# Side-chain changes in a minibinder against Staphylococcus aureus sigma factor SigS

Target, RNA polymerase sigma factor SigS: MKFNDVYNKHHKIIHHLLKKYNISYNYDEYYQLLLIKMWQLSQIYKPSSNQSLSSFLFMRLNFYLIDLFRQQKRLNDIILCENHSPILTEQPTYFNEYDLRLQDVCALLNHRERQWLMLYLEGYKQYEIADIMSLSTSTIKLIKASVKRKCQRFFK

Starting binder, 64 residues: MSEEEKKRLAVEAVVNWVKASSFVYDGSPEEKLREMREALASFSGDVEELRRKLREEFPEVPLN

Predicted complex (target, then binder):
Amino acid sequence: MKFNDVYNKHHKIIHHLLKKYNISYNYDEYYQLLLIKMWQLSQIYKPSSNQSLSSFLFMRLNFYLIDLFRQQKRLNDIILCENHSPILTEQPTYFNEYDLRLQDVCALLNHRERQWLMLYLEGYKQYEIADIMSLSTSTIKLIKASVKRKCQRFFK
Amino acid sequence: MSEEEKKRLAVEAVVNWVKASSFVYDGSPEEKLREMREALASFSGDVEELRRKLREEFPEVPLN
């Protein structure tokens, strides 16, 4: 499988994920990391699986990006940089009201809660989310309850 | 970003908001319908595509 073929067919997954998580700060850096990971994933994909290459790439890149957020949060905590958020996106040309509402919701959530919400919005069932996040179903219930509690003021 | 991508992302944002609202209100059909009607009334993009996608995603809600 050639890199250019994978890139031409699937690079929009990277743009979609970076937009989905509202990344504008360090956009090019995250783009390059996801591109390298996409190529590595395409090399290990087994066509005999019941999963399409696009679905495989989407799921694995989504999880990888969430893991990168976890690493970045740890680094920011060490440096104590209060004015930077690598998760926040600032794309004023293409904002619609509902993207802005979702950004406000996400700003109240910690990394686990944001990860859970993104998987929920993609349509994963709770047991699937537990598997993807490597957490117990009991822990997922606690995260879900926390997200619900934090978000209630945005849904009236 | 292409105009087609902008249109798709705008519809997806509304669908995601209605999904989040459904979660917060424990799937209340009244809250889903209210959010859907508000979004349709104010949507500056392809209103018919939004309507189609909302019907597809929330078939239990009588959207008209």

The site was largely helical, and the binder met it mainly through its first helix. Binder Trp17 lay against target Tyr98, Arg101, Leu102, Phe154 and Phe155, while binder Phe23 sat among target Trp116, Tyr120, Lys144, Val147 and Lys148. All structures and effects on binding described here were predicted by computer, not measured in a laboratory. Each candidate was built from and compared with the parent, the best design up to that point.

1. In the model, changing glutamate 5 to tyrosine, phenylalanine 23 to tryptophan and aspartate 26 to glutamine left the binder far worse at binding. No reliable pose emerged. Tryptophan may have been too large for the Phe23 pocket, and neutral glutamine could not keep the salt bridge from Asp26 to target Lys148. The parent was kept.

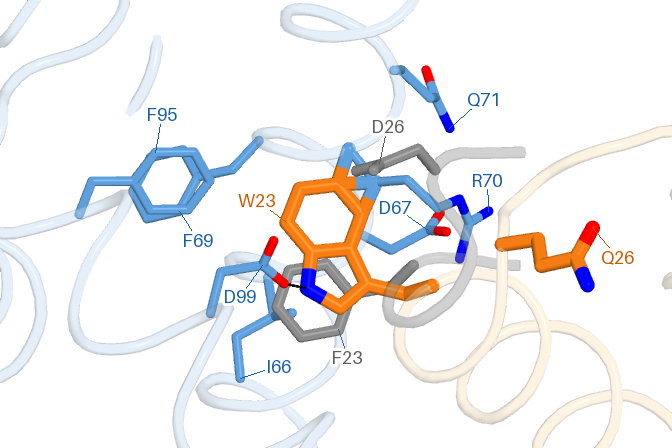
Phenylalanine 23 to tryptophan and aspartate 26 to glutamine near target Phe69 and Arg70, with the parent overlaid on the new pose (old side chains gray, new orange, target blue). Only one of the repeated predictions is pictured each time, with dashes for its possible hydrogen bonds; the text goes by what most predictions agree on, which may be fewer bonds.

2. The candidate with asparagine 16 to tyrosine and phenylalanine 23 to methionine was predicted to bind far less strongly, and was dropped. It could not be placed with confidence. Asn16 had rested on target Leu121, where tyrosine added bulk, and flexible methionine may have been a poor substitute for a flat ring beside target Trp116 and Tyr120.

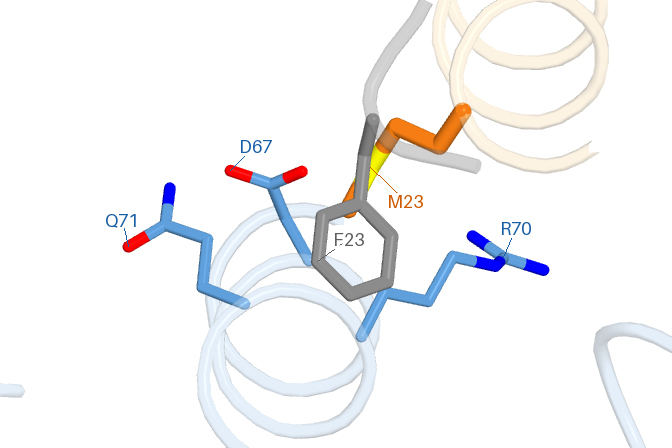
Phenylalanine 23 to methionine, overlaid in the new pose near target Asp67, Arg70 and Gln71.

3. Carrying valine 14 to proline, serine 21 to lysine and glutamate 57 to asparagine, the binder outperformed the parent in predicted binding and replaced it. Pro14 still touched target Tyr98, Lys21 still touched target Phe155, and position 57, in the third helix, made no lasting contact. The pose shifted and binder Ser42 gained a hydrogen bond to target Tyr98, so the benefit may have come from reseating the binder.

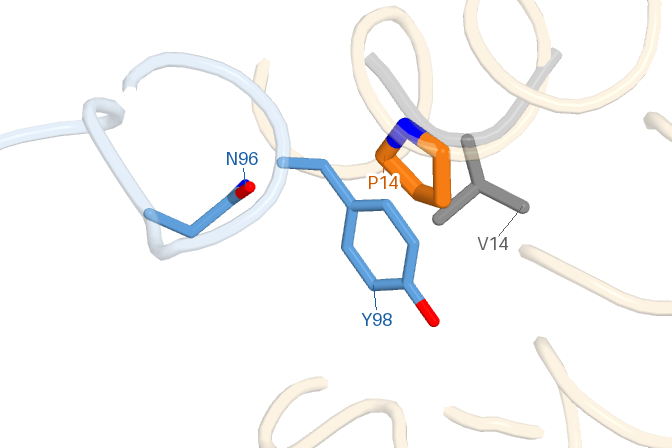
Valine 14 to proline, overlaid in the new pose near target Asn96 and Tyr98.

4. When asparagine 16 was changed to phenylalanine and arginine 51 to lysine, predicted binding was probably weaker, and the parent stood. Position 51 lay outside the interface. Phe16 reached beyond target Leu121 to Met59, Leu102, Met118 and Glu122, but binder Trp17 lost target Leu102 and binder Phe23 lost target Val147. The new ring may have gained its contacts at its neighbors' expense.

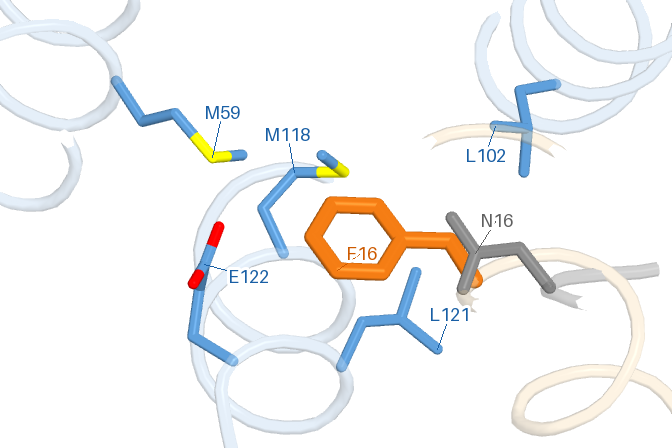
Asparagine 16 to phenylalanine among target Met59, Leu102, Met118, Leu121 and Glu122.

5. Changing asparagine 16 to methionine, tryptophan 17 to aspartate and tyrosine 25 to valine made modelled binding far worse, and was not pursued. There was no dependable pose. Replacing the broad ring of Trp17 with a small charged group plausibly cost hydrophobic packing on target Tyr98, Leu102 and Phe155, although the other changes also altered interface residues.

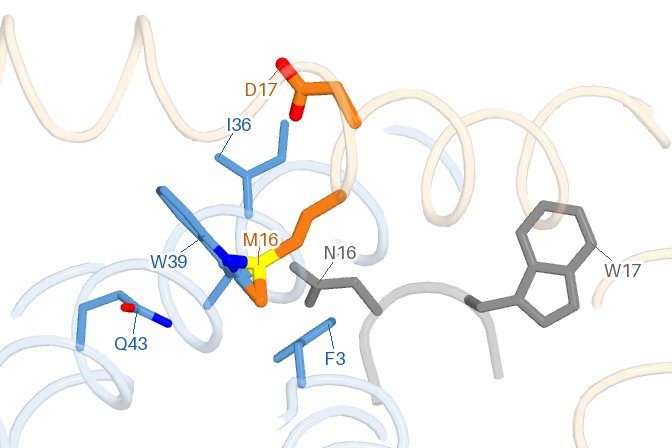
Tryptophan 17 to aspartate and asparagine 16 to methionine, overlaid in the new pose near target Ile36 and Trp39.

6. The candidate with arginine 8 to leucine, alanine 20 to leucine and leucine 54 to phenylalanine was predicted to bind more strongly, and became the parent. Ala20 had touched only target Phe155, whereas Leu20 also reached target Val105, suggesting that it filled a hydrophobic gap. Leu8 merely grazed target Asn22, Phe54 made no stable target contact, and the hydrogen bond from binder Ser42 was lost.

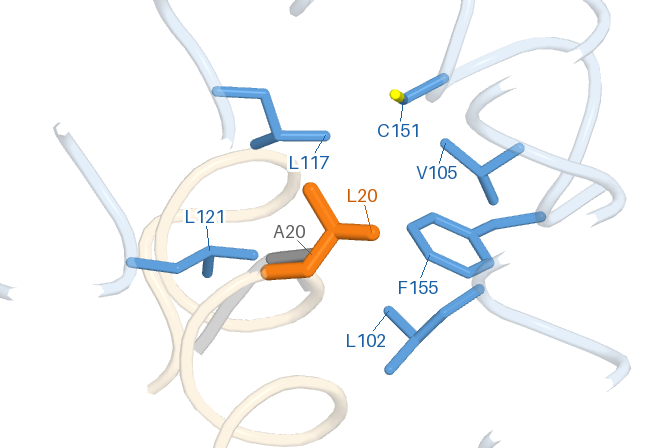
Alanine 20 to leucine near target Leu102, Val105 and Phe155.

7. With alanine 13 to histidine and asparagine 16 to valine, the binder fell far short of the parent in computed binding and was discarded. Ala13 had fitted against target Tyr98 and Asp99, but His13 only brushed target Tyr21 in a shifted pose. Val16 stayed on target Leu121, while binder Leu20 lost target Val105, suggesting a less well seated helix.

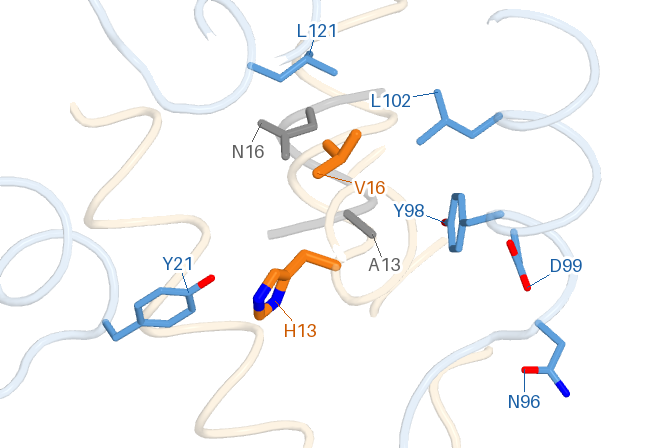
Alanine 13 to histidine and asparagine 16 to valine, with target Tyr21, Tyr98, Asp99 and Leu121.

8. When tyrosine 25 was changed to leucine and glycine 27 to leucine, the binder was expected to bind more strongly, and both changes were carried forward. Leu25 lay on target Phe155 as tyrosine had, and loop residue 27 remained out of steady contact. The pose moved, giving hydrogen bonds from binder Glu4 to target Ser52 and from binder Glu5 to target His10. Contacts at the changed positions did not explain the gain.

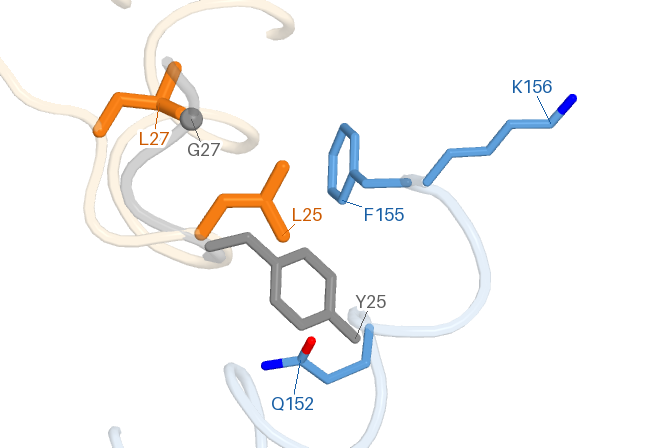
Tyrosine 25 to leucine and glycine 27 to leucine, with target Gln152, Phe155 and Lys156.

9. In the model, changing lysine 6 to phenylalanine, alanine 13 to asparagine and proline 14 to tyrosine left binding about the same, so the parent remained. Phe6 kept the contact with target Tyr94, while Asn13 and Tyr14 added hydrogen bonds to target Asp99 and Tyr98, respectively. Those to target Ser52 and His10 disappeared, so gains and losses may have cancelled.

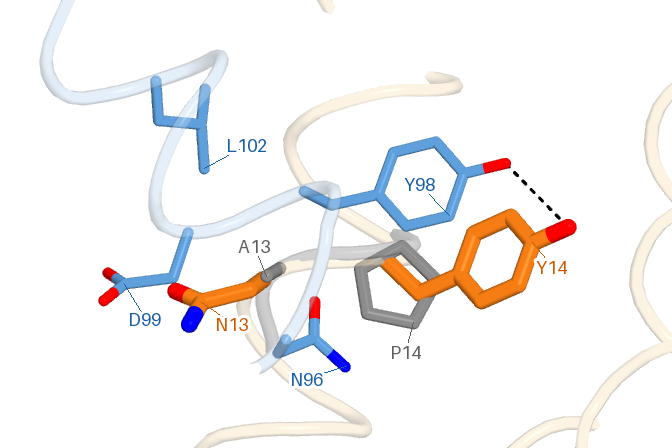
Alanine 13 to asparagine and proline 14 to tyrosine, overlaid in the new pose near target Tyr98 and Asp99.

10. The candidate with glutamate 5 to tryptophan, lysine 6 to isoleucine and leucine 9 to tyrosine was predicted to bind less strongly, and was set aside. In an altered pose, position 5 traded its hydrogen bond with target His10 for contacts around target Ile44 and Phe56. Position 6 left target Tyr94 for Met118 and Leu121, and position 9 left target His16 and Phe58 for Phe63, Tyr64 and Asp67. The larger rings perhaps did not fit the earlier arrangement.

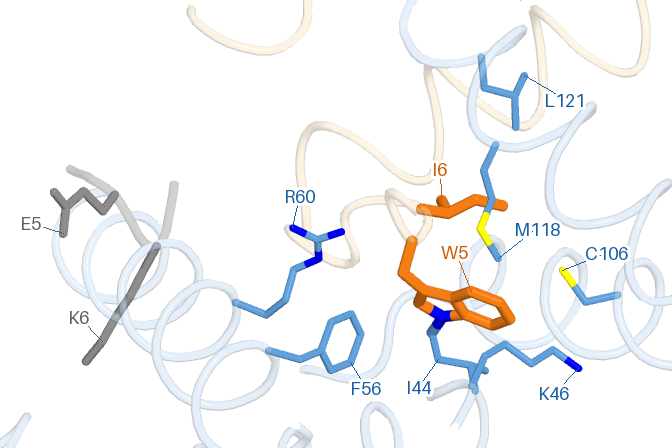
Glutamate 5 to tryptophan and lysine 6 to isoleucine, overlaid in the new pose near target Ile44, Phe56 and Met118.

11. Bearing proline 14 to methionine, leucine 20 to tyrosine and valine 24 to glutamate, the binder greatly underperformed the parent in predicted binding and was dropped. Its placement was uncertain. Val24 had nestled against target Cys151, Gln152 and Phe155, a largely nonpolar patch likely to disfavor a charge, and tyrosine may have crowded the space beside target Val105.

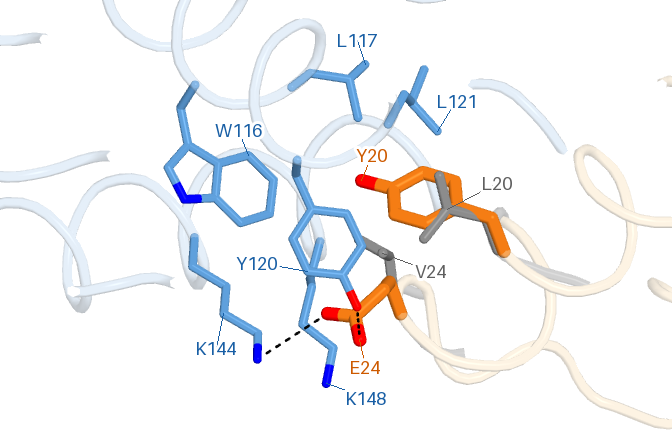
Valine 24 to glutamate and leucine 20 to tyrosine, overlaid in the new pose near target Trp116, Tyr120 and Lys148.

12. When leucine 9 was changed to alanine, asparagine 16 to phenylalanine and valine 24 to isoleucine, computed binding weakened, and the parent was retained. Phe16 added target Leu102 and Ile24 added target Lys148, but the pose shifted and position 24 lost its backbone hydrogen bond to target Gln152. Ala9 no longer reached target His16 or Phe58. These losses may have outweighed the extra packing.

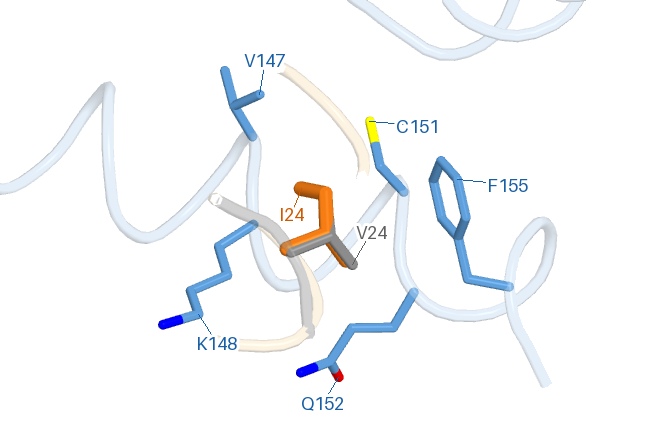
Valine 24 to isoleucine, overlaid in the new pose near target Lys148, Cys151, Gln152 and Phe155.

13. Changing methionine 1 to tryptophan, alanine 13 to tyrosine and proline 14 to isoleucine appeared to leave modelled binding no better or worse, and the parent stayed. At the chain's start, Trp1 spread from target Lys12 onto Ile13, His16 and Phe58. Tyr13 added target Asn96 and Leu102, and Ile14 remained on target Tyr98. Lost hydrogen bonds from binder Glu4 and Glu5 possibly offset the wider contact.

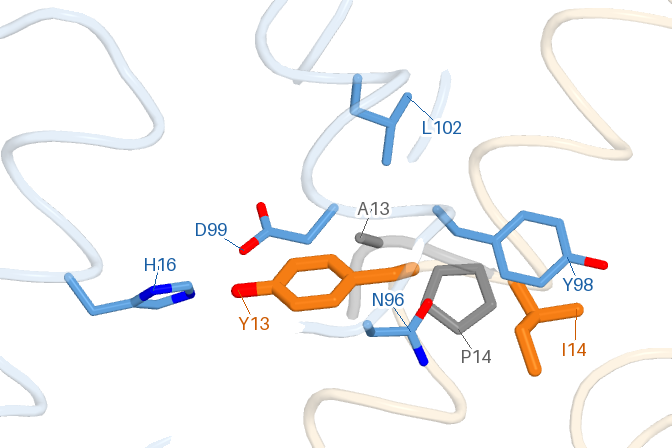
Alanine 13 to tyrosine and proline 14 to isoleucine near target Asn96, Tyr98, Asp99 and Leu102.

14. The candidate with lysine 19 to tryptophan, leucine 20 to methionine and valine 24 to methionine was predicted to bind far less strongly, and was discarded. No trustworthy pose was found. Lys19 had hydrogen-bonded to the backbone of target Leu121, which a rigid indole might not manage, and methionines may have fitted around target Phe155 less snugly than branched side chains.

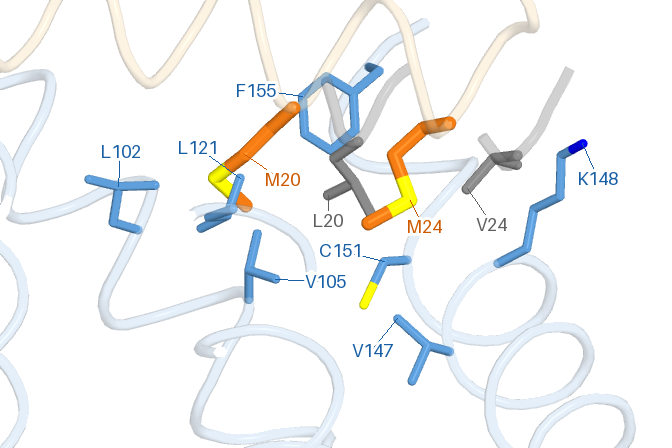
Leucine 20 to methionine and valine 24 to methionine, with target Val105, Cys151 and Phe155.

15. With alanine 10 to methionine, phenylalanine 23 to tyrosine and leucine 25 to valine, the binder trailed far behind the parent in predicted binding and was not kept. Tyr23 held its pocket and added a hydrogen bond to the backbone of target Lys144, while Val25 stayed on target Phe155. Position 10, formerly skimming target Tyr94 and Asn96, now pressed on target Asp99 and Gln103. The pose shifted and the hydrogen bonds to target Ser52 and His10 vanished, but the contacts did not clearly explain so large a loss.

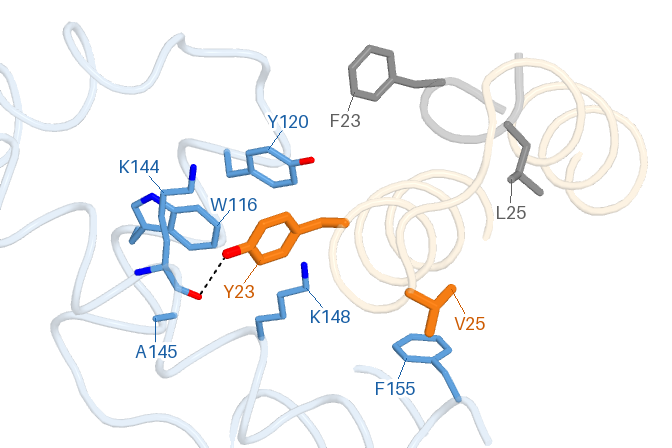
Phenylalanine 23 to tyrosine and leucine 25 to valine, overlaid in the new pose near target Trp116, Lys144 and Phe155.

16. When alanine 13 was changed to methionine, leucine 25 to tyrosine and alanine 39 to tryptophan, weaker binding was predicted, and the parent stood. Tyr25 hydrogen-bonded to the backbone of target Phe155. Met13 extended to target Arg101, which Trp39, in the second helix, scarcely reached. Binder Pro14 and Trp17 both lost target Tyr98, suggesting that added bulk disturbed the packing there.

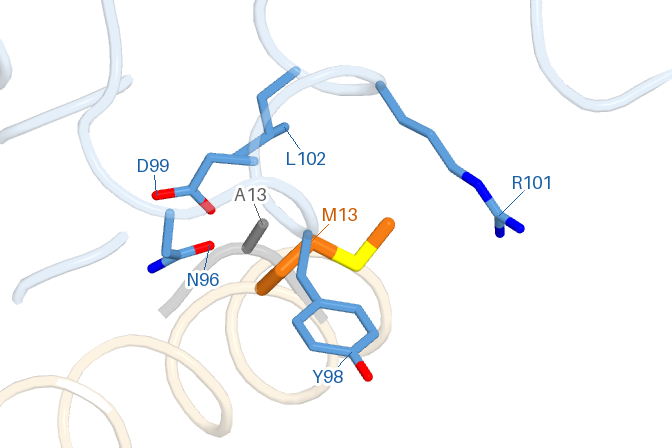
Alanine 13 to methionine near target Tyr98, Asp99 and Arg101.

17. In the model, changing lysine 21 to leucine and alanine 39 to tyrosine left the binder worse at binding, and neither change was adopted. Leu21 stayed on target Phe155, and Tyr39 settled against target Tyr98, which alanine had only grazed. These contacts offered no explanation, although the distant hydrogen bonds to target Ser52 and His10 were again lost.

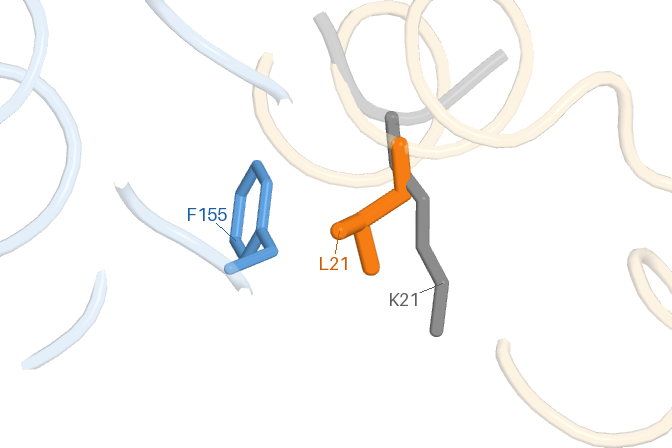
Lysine 21 to leucine beside target Phe155.

The best design was candidate 8, which also inherited the changes of candidates 3 and 6. It was predicted to bind far better than the starting binder, with moderate confidence in the modelled interface.

Final binder: MSEEEKKLLAVEAPVNWVKLKSFVLDLSPEEKLREMREALASFSGDVEELRRKFRENFPEVPLN

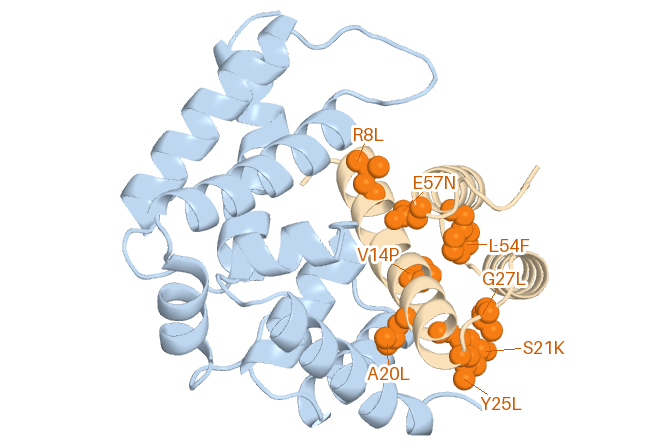
The final complex, with the target pale blue, the binder pale orange and side chains that differ from the start as orange spheres.

Against SigS, the predictions favored a binder helix with a hydrophobic face: Trp17 across target Tyr98 and Leu102, Phe23 beside target Trp116 and Tyr120, and branched aliphatic side chains at 20, 24 and 25 around target Phe155. Binder Leu9 extended the packing to target His16 and Phe58. Polar binder residues lined the edges, with Glu4 and Glu5 bonding to target Ser52 and His10, compact Asn16 and long Lys19 at target Leu121, Lys21 on target Phe155, and Asp26 paired with target Lys148.

The predictions disfavored candidates with an acidic residue at binder position 17 or 24, a replacement for Phe23, a hydrophobic or aromatic residue at 16, or a large ring at 39. Positions 13 and 14 accepted larger side chains in some combinations, without benefit. Because every change was made alongside others, these preferences remained inferences, but additional contacts repeatedly failed to improve predicted binding when established ones were lost in exchange.